Client: The target is a Panacea domain-containing protein from Flavobacterium: MHFKNDIEKIGNTIIYIADKIDDLSKTKLLKILYLLDEFSIKEFGLPFLNLKYEVWQLGPVSQEIFVDLSDDPIILKDYIEINTVENKRFIKSKKPFSDDEFSDNELDLLEKLTQTVKNQPAYVLINFTHKKDSLWYNTASRHNLIEKFEMGIKNSSNIELNFEEILQNEPVKLSIYNHHKKLESSLNAFRTS

The starting design is a 63-residue minibinder: MSFSEDDLSREEYEEILSDVRSASGDVEGPPPTSISELFQPTSPSVAANLERFERLFDEFLGR

How does it sit?

Consultant: Binder Leu8 and the first helix cover target Trp56, Leu58 and Phe66. A long loop crosses target Pro121 and Tyr123, the second helix sets binder Phe39 against target His130, Trp136 and Phe149, and the third runs along target Val124 and Phe128. All structures and outcomes here are computed predictions about the interface, not measurements.

Client: What does S24Q do in the long loop?

Consultant: Predicted affinity is essentially unchanged. Binder Ser24 only grazes target Pro121, while the longer glutamine hydrogen-bonds to the backbone of target Asp23. That exchange brings no evident gain, so serine stays.

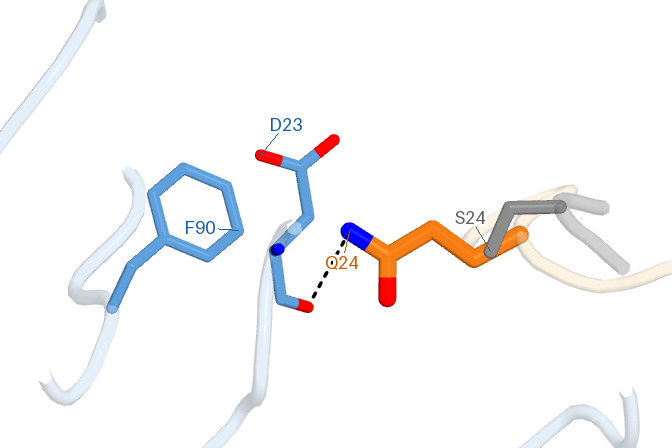
S24Q near target Asp23 and Phe90, with the old side chain gray, the new one orange and target residues blue. Only one of the repeated predictions is pictured each time, with dashes for its possible hydrogen bonds; the discussion ignores those that don't recur across predictions.

Client: And P32Y, further along that loop?

Consultant: This mutant is a much poorer predicted binder. Binder Pro32 rests against target Tyr123, whereas tyrosine finds no lasting partner. Proline probably both stiffens the loop and offers a compact surface to the aromatic ring, so it stays.

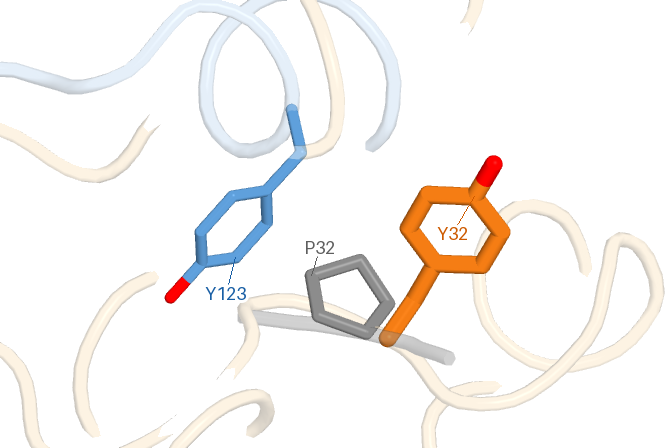
P32Y beside target Tyr123.

Client: How about I16Y+V27M+L56S?

Consultant: The set is expected to hurt badly and is dropped. In the first helix, Tyr16 keeps isoleucine's contacts with target Leu58 and Phe66 and adds hydrogen bonds to Thr27 and Lys31. Binder Met27 reaches beyond target Pro121 to Tyr123, and Ser56, like the leucine it replaces, is marginal. However, hydrogen bonds to target Lys88, Asn119 and Asn127 disappear elsewhere. The local additions may disturb the wider fit, but no single substitution can be blamed.

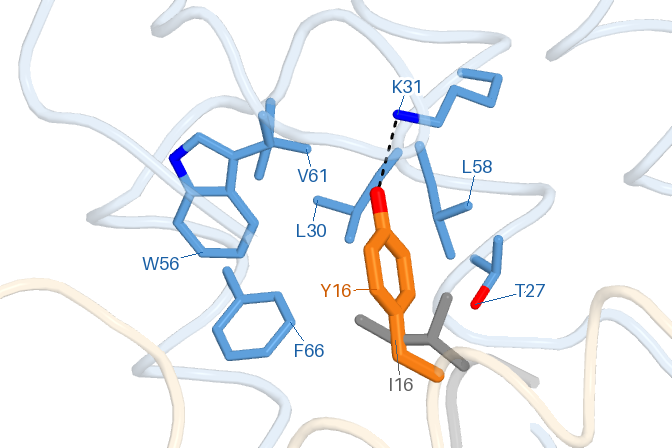
I16Y among target Thr27, Lys31, Leu58 and Phe66.

Client: What happens with E15S+S22D+F39P?

Consultant: It is far less likely to bind, by the model, which cannot place it reliably, so it is discarded. Originally, binder Glu15 forms a salt bridge with target Arg89, Ser22 skims Pro121, and binder Phe39 nestles among target Gln57, His130, Trp136, Phe149 and Glu150. Replacing that ring with proline, which can also distort the second helix, is a plausible cause, though the substitutions are not separated.

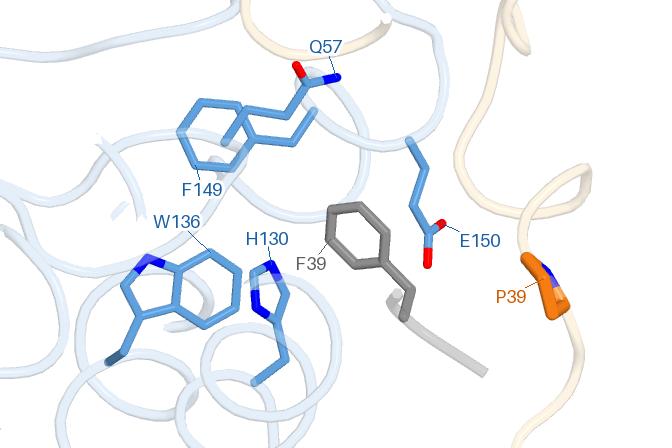
F39P, laid onto the earlier design's pose, with target Gln57, His130, Trp136, Phe149 and Glu150.

Client: What about L8H, in the opening loop?

Consultant: Predicted affinity decreases sharply. Binder Leu8 lies against target Trp56, Phe66 and Asn155, and its backbone hydrogen-bonds to Asn155. Histidine loses both the Phe66 contact and that bond. A flat, polar ring seems a poor match for this greasy patch, and leucine is retained.

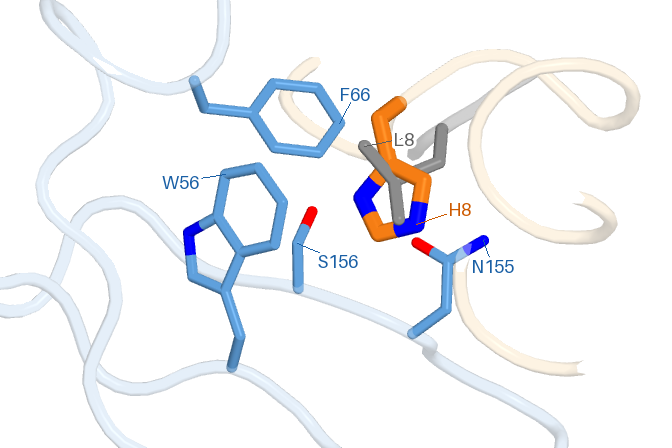
L8H with target Trp56, Phe66 and Asn155.

Client: And F57L, in the third helix?

Consultant: That gives a better predicted binder, which becomes the best design so far. Binder Phe57 touches target Phe128, while leucine also reaches the target's Phe39 and Thr116. The smaller, more flexible side chain may settle more easily between them, even though binder Phe60 loosens its hold on target Lys112 and Leu113.

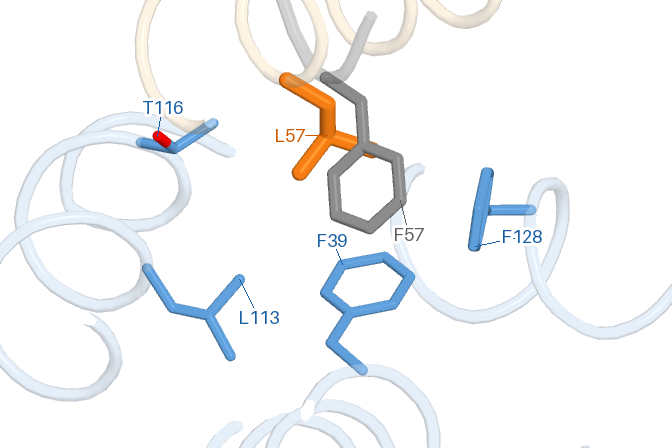
F57L among target Phe39, Leu113, Thr116 and Phe128.

Client: With Leu57 in place, what does E15S do alone?

Consultant: Predicted affinity holds about level, so Glu15 stays. Serine gives up the salt bridge to target Arg89, and binder Ser18 and Asp19 lose their links to target Lys88. These polar pairings appear dispensable, perhaps because water competes for them. That also points toward S22D or F39P as the trouble in the earlier combination.

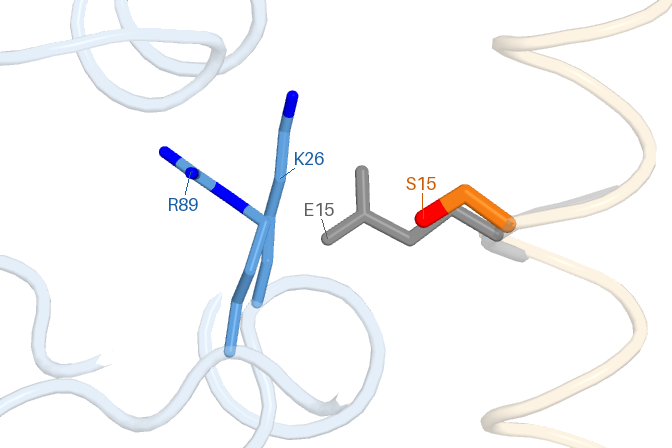
E15S near target Lys26 and Arg89.

Client: What about I16E, next door?

Consultant: The mutant is about as likely to bind, by the model, and is not adopted. Binder Glu16 lets go of target Leu58, still touches Phe66 and hydrogen-bonds to Thr27. Binder Glu15 also gains a salt bridge to target Lys26, while Asp19 loses its own to Lys88. The position seems to border both polar and nonpolar surface, which would explain its tolerating a charge.

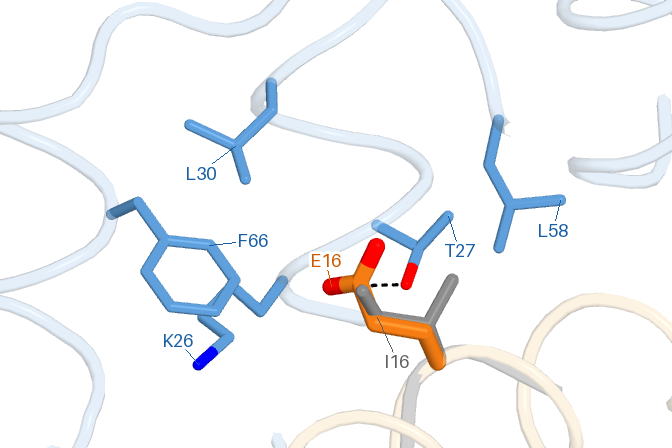
I16E with target Lys26, Thr27, Leu58 and Phe66.

Client: How does M1L+I35V+N49S fare?

Consultant: It is a poorer predicted binder and is set aside. Binder position 1 has no stable contact either way. In the second helix, Val35 meets target Gln57, which isoleucine only brushes. In the third, the shorter Ser49 loses asparagine's hydrogen bond to target Tyr123. That lost bond is a reasonable suspect, but it is not tested alone.

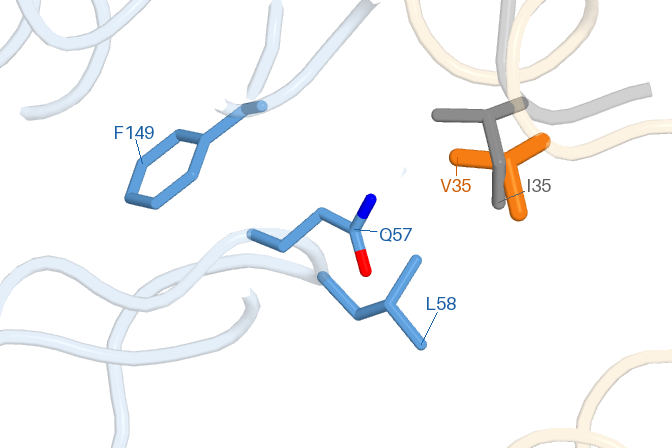
I35V near target Gln57, Leu58 and Phe149.

Client: And L8I+E54P+F60A?

Consultant: Together they are expected neither to help nor to hurt, and none is carried forward. Binder Ile8 preserves leucine's contacts and backbone hydrogen bond, consistent with a need for an aliphatic side chain there. In the third helix, Pro54 still touches target Phe128 but lacks glutamate's salt bridge to Lys131. Binder Phe60 is already only loosely against target Lys112 and Thr116, so alanine probably has little to lose.

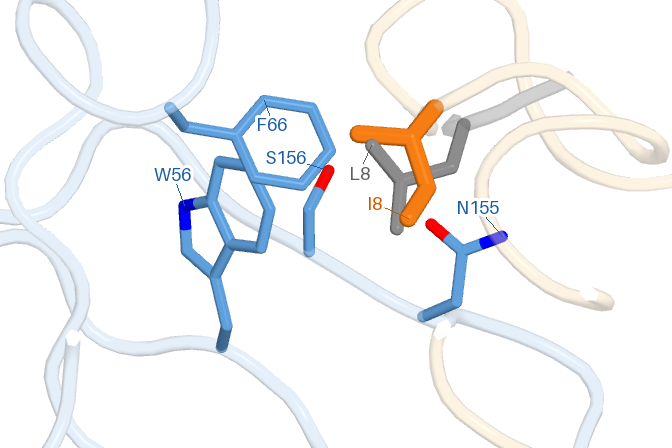
L8I with target Trp56, Phe66 and Asn155.

Client: What does F53I do, midway along the third helix?

Consultant: By the model, binding becomes much less likely, so Phe53 stays. Its ring spans target Thr116, Val117, Gln120, Val124, Leu125 and Phe128, of which isoleucine retains only Val117 and Phe128. Contacts with target Asn119, Tyr123 and Asn127 also slip elsewhere. Being hydrophobic is apparently not enough, as this site seems to need a broad side chain to fill it.

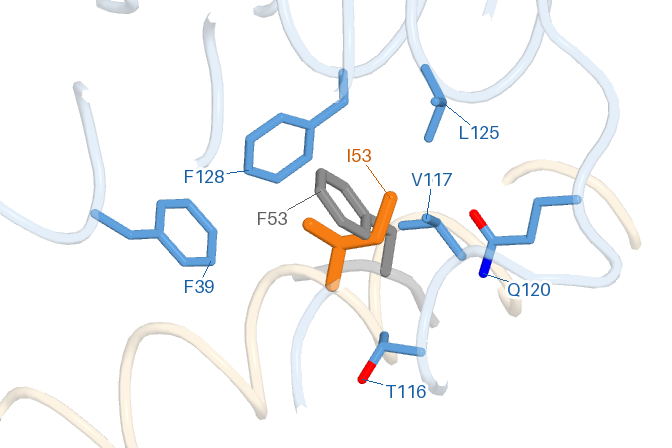
F53I, with the old binder laid onto the new pose, among target Thr116, Val117, Gln120, Leu125 and Phe128.

Client: How about F3L+P31E+E37D?

Consultant: Predicted affinity decreases, and the set is not kept. Near the binder's start, Leu3 loses phenylalanine's faint contact with target Lys154. In the second helix, Asp37 preserves glutamate's backbone hydrogen bond to target Asn127. In the long loop, Glu31 hardly reaches target Tyr123, where proline sits snugly. This resembles the loss at Pro32, although the other substitutions could contribute.

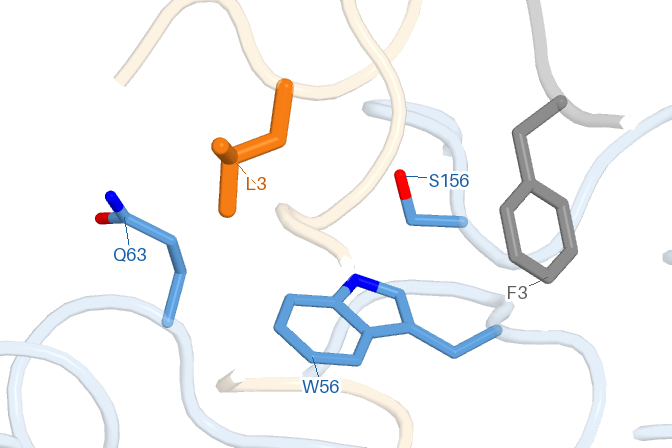
F3L, with the old binder laid onto the new pose, near target Trp56, Gln63 and Ser156.

Client: Back in the first helix, what about I16T?

Consultant: It makes no real difference to predicted affinity, and isoleucine remains. Binder Thr16, branched like isoleucine but smaller and more polar, keeps target Leu58 and loses Phe66. Since glutamate keeps Phe66 and loses Leu58 with a similar result, neither contact from this position looks essential by itself.

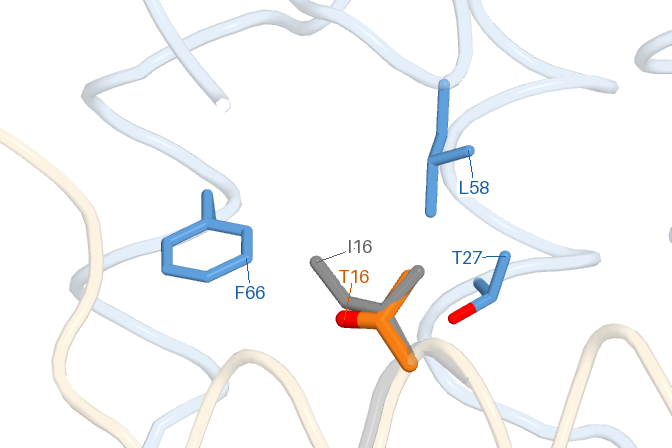
I16T with target Thr27, Leu58 and Phe66.

Client: What happens with S24E+E54I+F60D?

Consultant: Predicted affinity increases, making this the best design so far. Binder Glu24 lies against target Pro121 and hydrogen-bonds to the backbone of Ala122, a firmer engagement than serine's. Binder Ile54 gives up the salt bridge but keeps touching target Phe128 and Lys131, whose ring and long carbon stem suit a nonpolar neighbor. Binder Asp60 replaces a loosely placed ring and hydrogen-bonds to target Thr116. Each is chemically reasonable, but the credit belongs to the set.

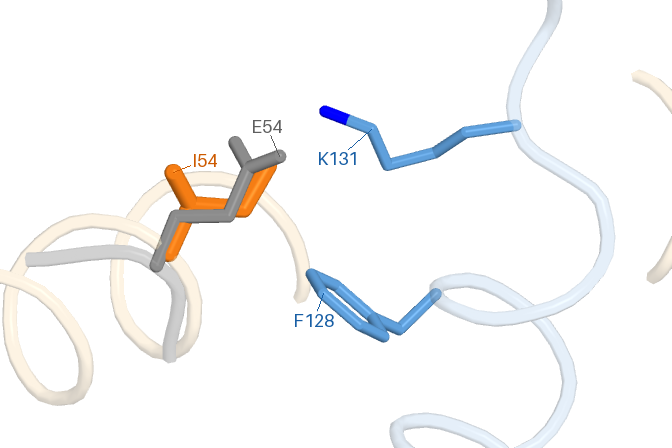
E54I beside target Phe128 and Lys131.

Client: And D60N on that design?

Consultant: The mutant is an equally good predicted binder, near enough, so Asp60 stays. Asparagine keeps the hydrogen bond to target Thr116, though with less close contact. The negative charge therefore seems unnecessary at this position.

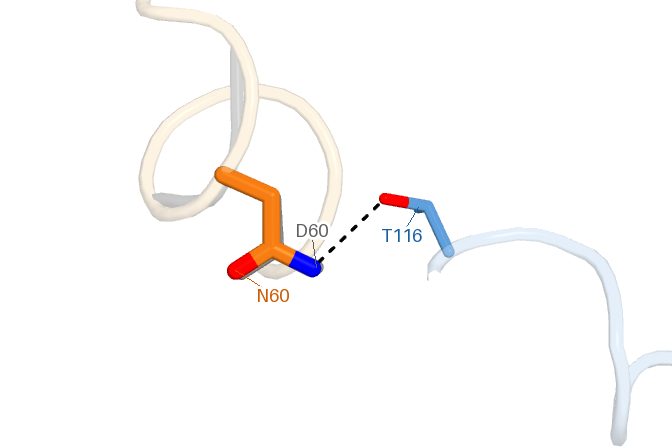
D60N beside target Thr116.

Client: Which design is best overall?

Consultant: It carries S24E+E54I+F57L+F60D and is a far better predicted binder than the start, with a confidently modelled interface. Its sequence is: MSFSEDDLSREEYEEILSDVRSAEGDVEGPPPTSISELFQPTSPSVAANLERFIRLLDEDLGR

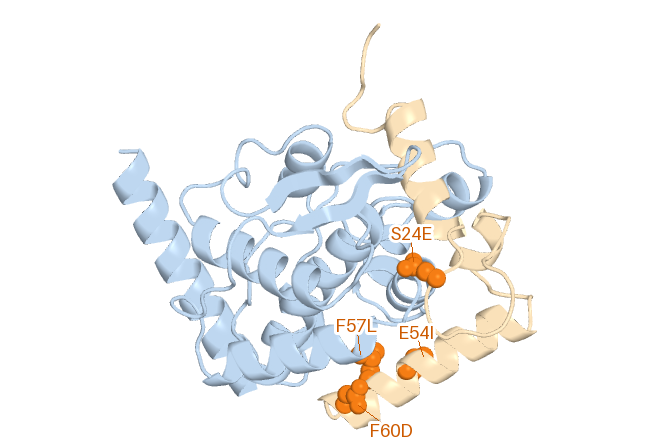
The final complex, with the target pale blue, the binder pale orange and side chains that differ from the start as orange spheres.

Client: So what does this target want from a binder?

Consultant: The predictions favor well-fitted nonpolar side chains at its aromatic patches. At binder position 8, that means leucine, or probably isoleucine, against target Trp56 and Phe66. Position 32 suits proline against target Tyr123, position 53 a broad phenylalanine between target Val117 and Phe128, and position 57 leucine beside the target's Phe39 and Phe128. Binder Pro31, Phe39 and Asn49 also look worth keeping, though that evidence comes only from combined substitutions.

Binder Glu24, Ile54 and Asp60 are favored as a group, with asparagine serving about as well at 60. Position 15 tolerates serine, and 16 glutamate or threonine. The predictions argue against a polar ring at 8, swapping the loop prolines for bulky or charged residues, and shrinking the side chain at 53. They also caution against assuming that an extra hydrogen bond improves the overall fit.